# Reshaping a minibinder against a ParB N-terminal domain

The target, a ParB N-terminal domain-containing protein from Cyanophyceae: MKLQTKLIAVKRINSSTARSSFSADEIEQVANLIVNAEGIINPIILRQHSLESYEVVDGHFEYHAAVRAKEISLLKGETVQAIILEPENEEILLEQVSILRRILLHHSHLQPHLP

The starting binder, a 94-residue miniprotein: QTLLEEVLLPMYDQAQYLAEGKITTEEAYEILETYLESFAYEYELDGDEEAYLEYLFDLFLEFVEQEIANDPEELLEMSFEEFVEAFLAYAKAQ

The site combined a target strand carrying Lys6 and Leu7, a basic patch at Lys11 and Arg12, exposed helical leucines at 74 and 75, and neighbouring Leu51, Glu52, Glu78 and Thr79. The binder met it mainly with its first two helices. All structures and binding effects here are model predictions, and experiments might show otherwise.

## The basic patch and the strand

The first candidate was D13L+E42K. Binder Asp13, in helix 1, had formed salt bridges with target Lys11 and Arg12, and binder Glu42, in helix 2, with Lys6. With both substitutions in place, predicted binding fell sharply. No reliable docked arrangement emerged. Removing acids that faced basic residues, and adding a positive charge near Lys6, probably spoiled the charge match, though the two effects could not be separated.

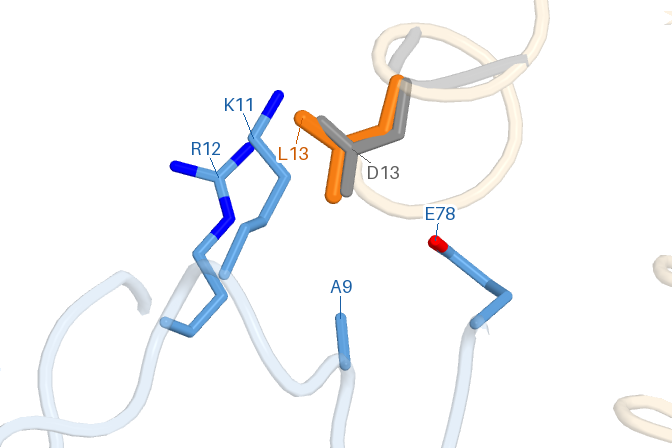
D13L laid onto the parent's pose near target Lys11, Arg12 and Glu78, with the old side chain gray, the new one orange and target residues blue. The close-ups each come from a single predicted structure, whose polar contacts are dashed; a bond that most other predictions lack is treated as absent in the text.

T34R+S38N changed helix 2, where Thr34 had grazed target Leu7 and Ser38 had rested against it. The model suggested that the pair enhanced recognition of the target. Arg34 packed on Leu7 and hydrogen-bonded to target Thr79 and the Leu75 backbone, while Asn38 bonded to the Leu7 backbone. Binder Tyr35 also gained a bond to target Glu78, as binder Tyr17 lost its bonds to Lys70 and Glu78. Longer polar side chains apparently reached groups the short ones could not. This became the parent sequence.

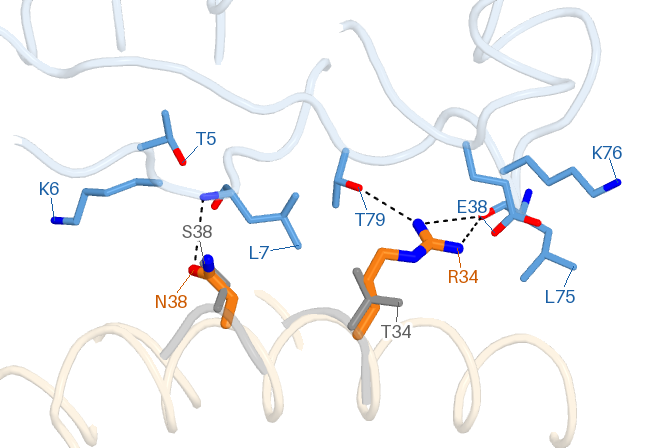
T34R+S38N near target Leu7, Leu75 and Thr79.

N38E put an acid in place of the asparagine bonded to the target's Leu7 backbone. Against the parent, its predicted binding was judged worse. Glu38 kept both the bond and the packing, although binder Phe80 lost touch with target Leu51. The local contacts did not explain the drop; partly burying a charge may have been costly.

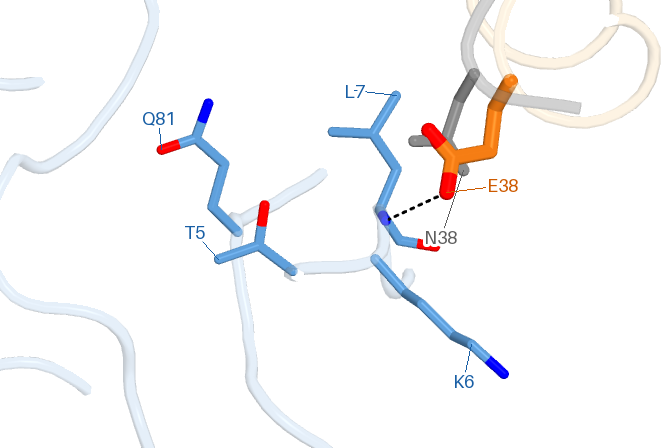
N38E beside target Thr5, Lys6 and Leu7.

## Around Leu51 and the helix 2 surface

In L9F+Y12E, both in helix 1, Leu9 had packed against target Arg12, Leu51 and Glu52, while Tyr12 had only brushed Arg12. The result was a looser predicted binder than the parent. Phe9 kept the same partners and Glu12 made no salt bridge, while binder Phe80 again left Leu51. The larger ring may have crowded this corner, but neither substitution was tested alone.

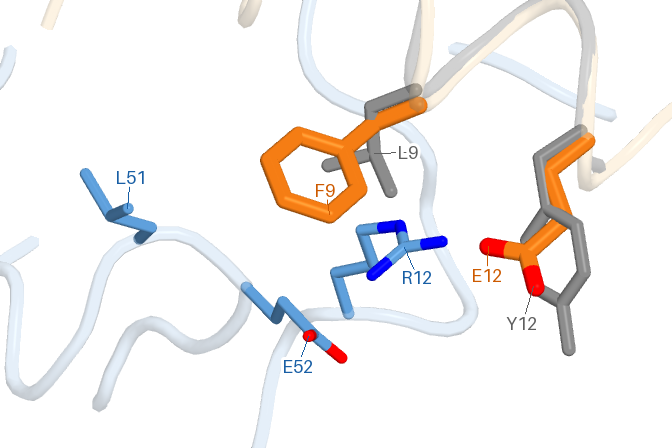
L9F+Y12E with target Arg12, Leu51 and Glu52.

T25R altered a helix 2 residue with no lasting target contact. Predicted binding was unaffected. The arginine found no partner either, so the parent was retained.

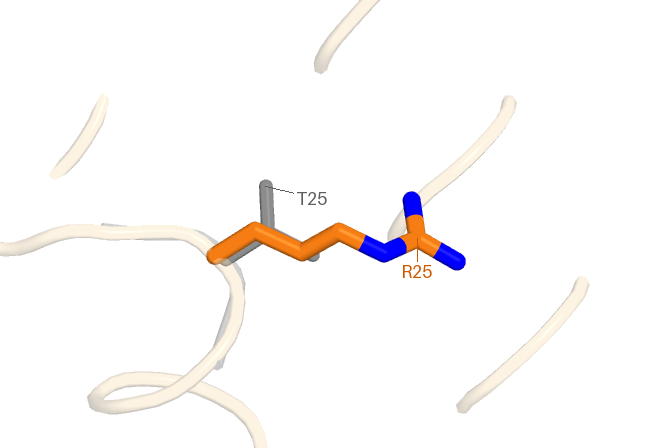
T25R, with no target residue close enough to draw.

E42S shortened the glutamate that had packed and paired with target Lys6. Computationally, this candidate bound comparably to the parent and was not adopted. Ser42 hydrogen-bonded through its backbone to target Gln4, and binder Glu6 also lost its salt bridge to Lys6. Charge pairing with that lysine therefore seemed dispensable, or at least replaceable.

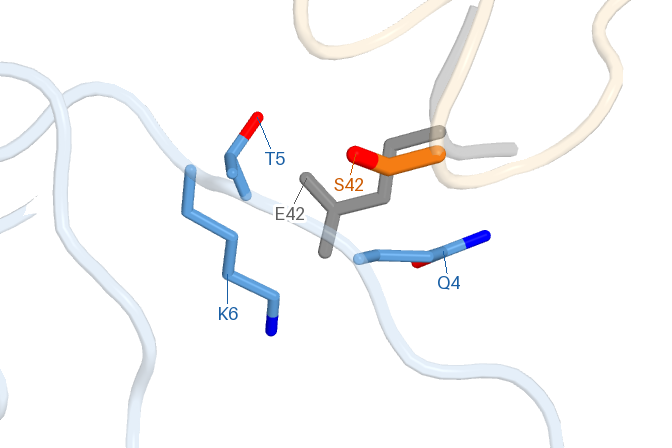
E42S beside target Gln4, Thr5 and Lys6.

E30H replaced a helix 2 glutamate lying against target Leu75. With histidine there, predicted binding stayed level. The ring made only glancing contact with the leucine, suggesting that the original packing contributed little.

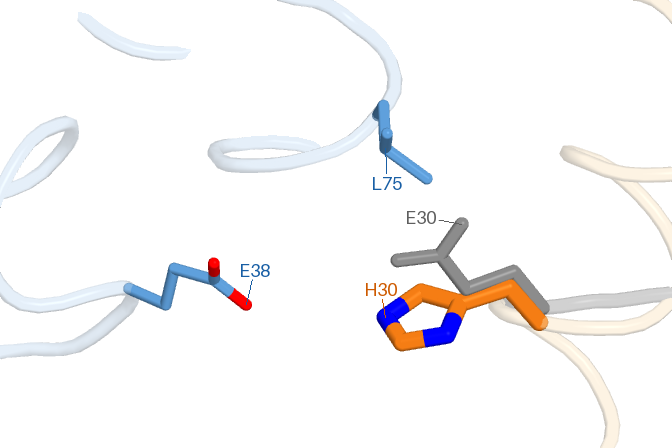
E30H near target Glu38 and Leu75.

Y12F+F80I paired the tyrosine that skimmed target Arg12 with the helix 5 phenylalanine that packed on Leu51. The model suggested that the combination hindered recognition. Phe12 remained marginal, while Ile80 missed Leu51 and scarcely reached Glu52. Lost hydrophobic cover was a plausible cause, although the change at position 12 could also have mattered.

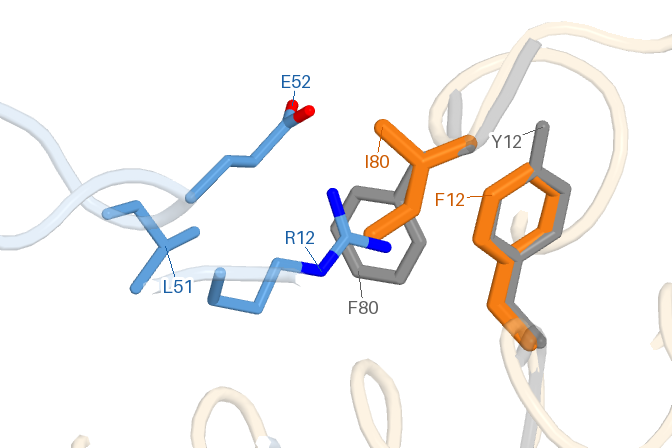
Y12F+F80I with target Arg12, Leu51 and Glu52.

## The exposed leucines and the strand edge

In Y17H+E42Q, the helix 1 tyrosine had packed on target Leu74 and Glu78, and the glutamate had paired with Lys6. This candidate's computed binding was judged worse than the parent's. His17 kept contact with Leu74 and hydrogen-bonded to Glu78, as did binder Gln14, but binder Tyr35 lost its bond there. Gln42 only packed on Lys6, and binder Glu6 lost its salt bridge. Since serine had been tolerated at 42, the smaller ring at 17 was a reasonable but unproven suspect.

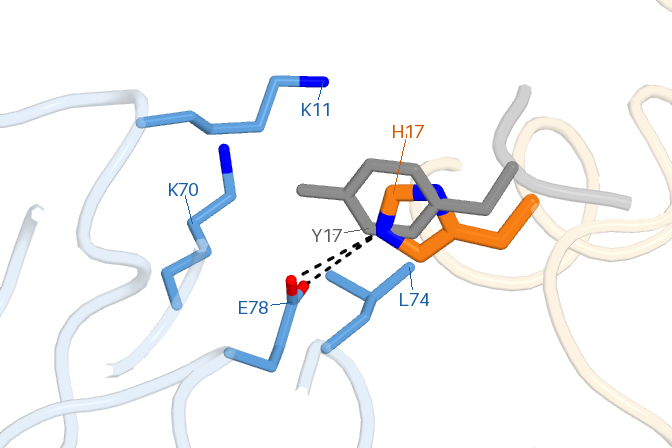
Y17H among target Lys11, Lys70, Leu74 and Glu78.

E27S+N38Q altered a helix 2 glutamate resting on target Leu75 and the asparagine bonded to the Leu7 backbone. The resulting binder was predicted to be about as tight as the parent, which stayed. Ser27 nearly lost Leu75, while Gln38 preserved the backbone bond and added packing on Lys6. The Glu6 salt bridge and the Phe80 contact with Leu51 disappeared, so neither seemed essential. A neutral amide appeared acceptable at 38, unless the substitutions offset each other.

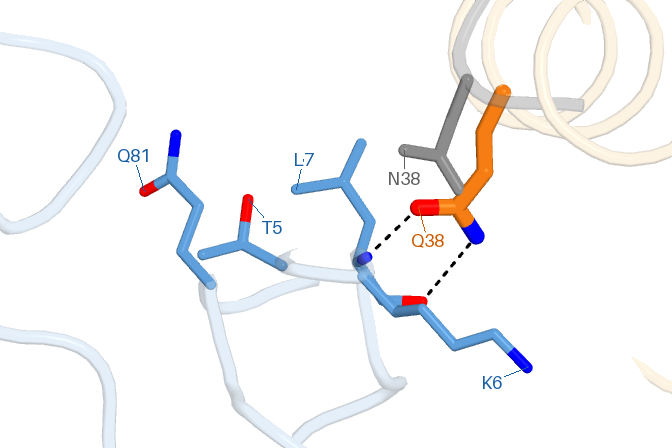
N38Q beside target Thr5, Lys6 and Leu7.

L9E+E27L exchanged the character of two binder positions: the leucine against target Arg12, Leu51 and Glu52, and the glutamate against Leu75. Predicted binding suffered badly. The model could not place this candidate with confidence. An acid beside hydrophobic Leu51 and acidic Glu52 looked the likelier problem, though Leu27 was never examined separately.

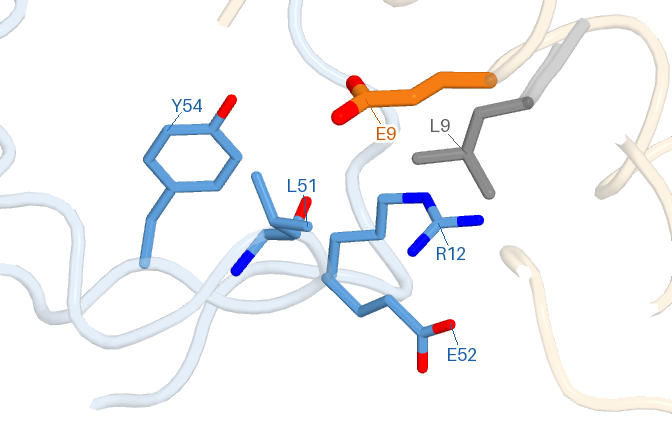
L9E near target Arg12, Leu51, Glu52 and Tyr54.

E42N returned to the glutamate paired with target Lys6. Computationally, this binder compared favorably with the parent and replaced it. Asn42 packed on target Gln4, bonded to it through its own backbone, and hydrogen-bonded to the Thr5 backbone. Binder Asn38 also gained a bond to that backbone and packing on Lys6, and binder Glu44 paired with target Lys2. Asparagine's length apparently suited the Thr5 backbone, which neither serine nor glutamine had engaged.

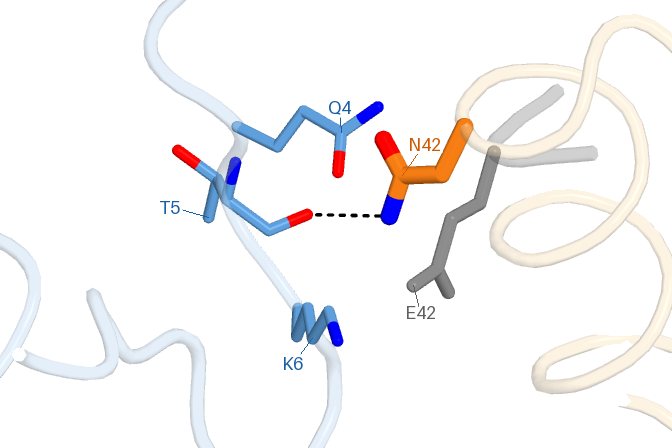
E42N beside target Gln4, Thr5 and Lys6.

## Helix 3 and the Glu78 side of the site

F63W enlarged a helix 3 residue that had no steady contact with the target. With tryptophan in place, predicted binding did not move appreciably. The new ring also stayed out of the interface, and the parent stood.

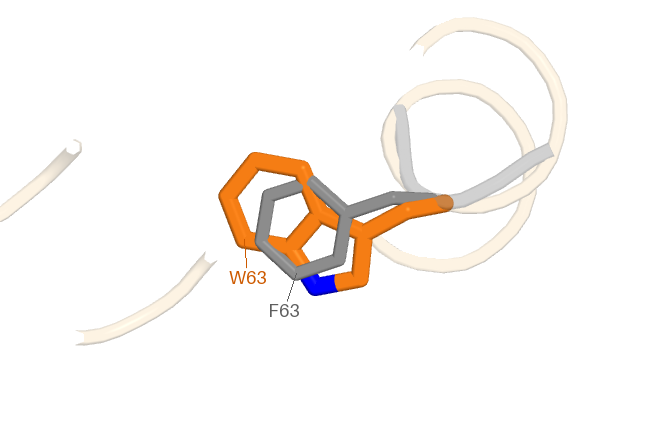
F63W, with no target residue within drawing range.

Q14N shortened a helix 1 glutamine that by now hydrogen-bonded to target Glu78. The model suggested no real effect on recognition, and the substitution was left behind. Asn14 fell short of the target, but binder Tyr17 picked up a bond to Glu78 and packing on Lys11, perhaps compensating.

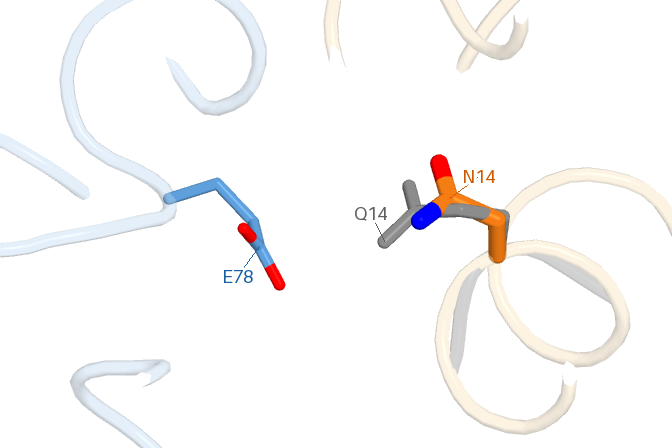
Q14N near target Glu78.

I23L+L61G combined a loop residue packed on target Leu74 with a helix 3 leucine away from the interface. Its predicted binding was judged better, and both substitutions entered the parent sequence. Leu23 still packed on Leu74, and Gly61 touched no target residue. Binder Tyr17 regained its bond to target Lys70, while binder Lys22 and Arg34 lost packing on Leu74 and Leu7, respectively. A small repositioning may have helped, but the contacts did not clearly explain the gain or assign it to either substitution.

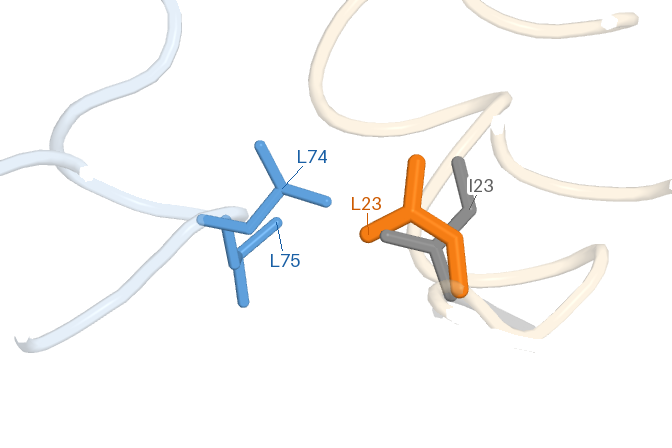
I23L against target Leu74 and Leu75.

## The middle of helix 2

In I31V+R34T, the isoleucine had packed on target Leu75 and Glu78, and the arginine had bonded to Thr79 and the Leu75 backbone. This produced a much looser predicted binder. Val31 hardly reached its former partners, and Thr34 merely packed on Leu7. Binder Tyr17 and Tyr35 lost their hydrogen bonds to the target as well. Shortening both side chains probably undermined the centre of the interface.

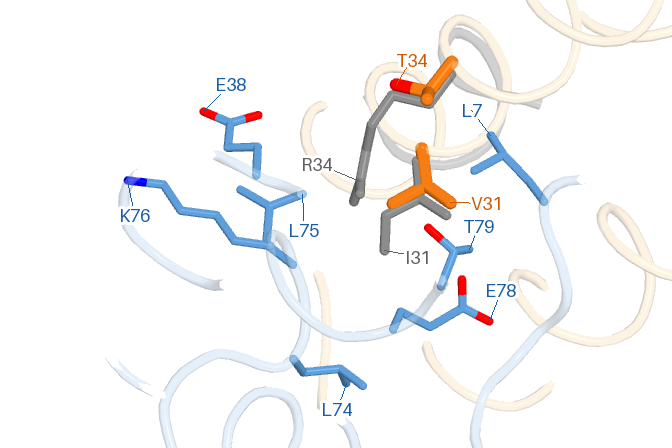
I31V+R34T near target Leu7, Leu75, Glu78 and Thr79.

N38Y replaced the asparagine now bonded to the backbone of target Thr5 and Leu7. Predicted binding suffered. Tyr38 still packed on Lys6 and Leu7 but made neither bond, and binder Tyr35 lost its bond to the target's Ala9 backbone. Aromatic bulk seemed a poor substitute for an amide that could pair with the strand edge.

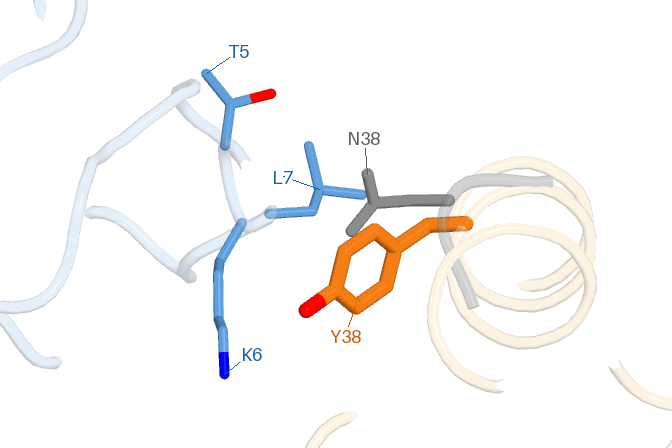
N38Y beside target Thr5, Lys6 and Leu7.

R34L changed only the arginine bonded to target Thr79 and the Leu75 backbone. Computationally, it bound less well than the parent. Leu34 just grazed Leu7, and binder Gln14 lost its bond to target Glu78. This isolated a contribution from Arg34, most likely its reach and hydrogen-bond donors, which both leucine and threonine lacked in comparable measure.

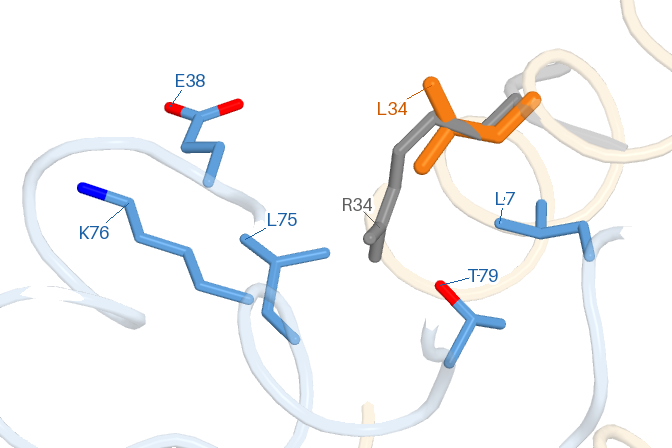
R34L near target Leu7, Leu75 and Thr79.

## What the target asks of a binder

The best design carried I23L+T34R+S38N+E42N+L61G. It had a confidently modelled interface and was predicted to bind far better than the starting binder.

Its sequence: QTLLEEVLLPMYDQAQYLAEGKLTTEEAYEILERYLENFAYNYELDGDEEAYLEYLFDLFGEFVEQEIANDPEELLEMSFEEFVEAFLAYAKAQ

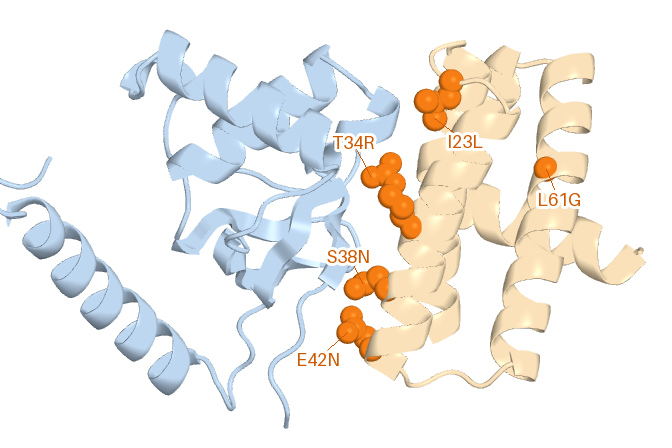
The final complex, with the target pale blue, the binder pale orange and side chains that differ from the start as orange spheres.

The predictions favored polar side chains on helix 2 that could reach the target's backbone: arginine at binder position 34, and asparagines at 38 and 42 along the strand edge. The best design also retained Asp13 opposite target Lys11 and Arg12, and Tyr35 across the strand and Glu78. Hydrophobic cover came from binder Leu9 and Phe80 at target Leu51, and from Tyr17, Leu23 and Ile31 over Leu74 and Leu75. Evidence for these supporting positions came from paired substitutions or contacts alone.

The predictions argued against glutamate or tyrosine at binder position 38 and leucine at 34. Less directly, they disfavored an acid at 9, shortening 31 and 34 together, and removing the acid at 13 while placing lysine at 42. Positions 14, 25, 30 and 63 tolerated the substitutions tried, with no predicted gain.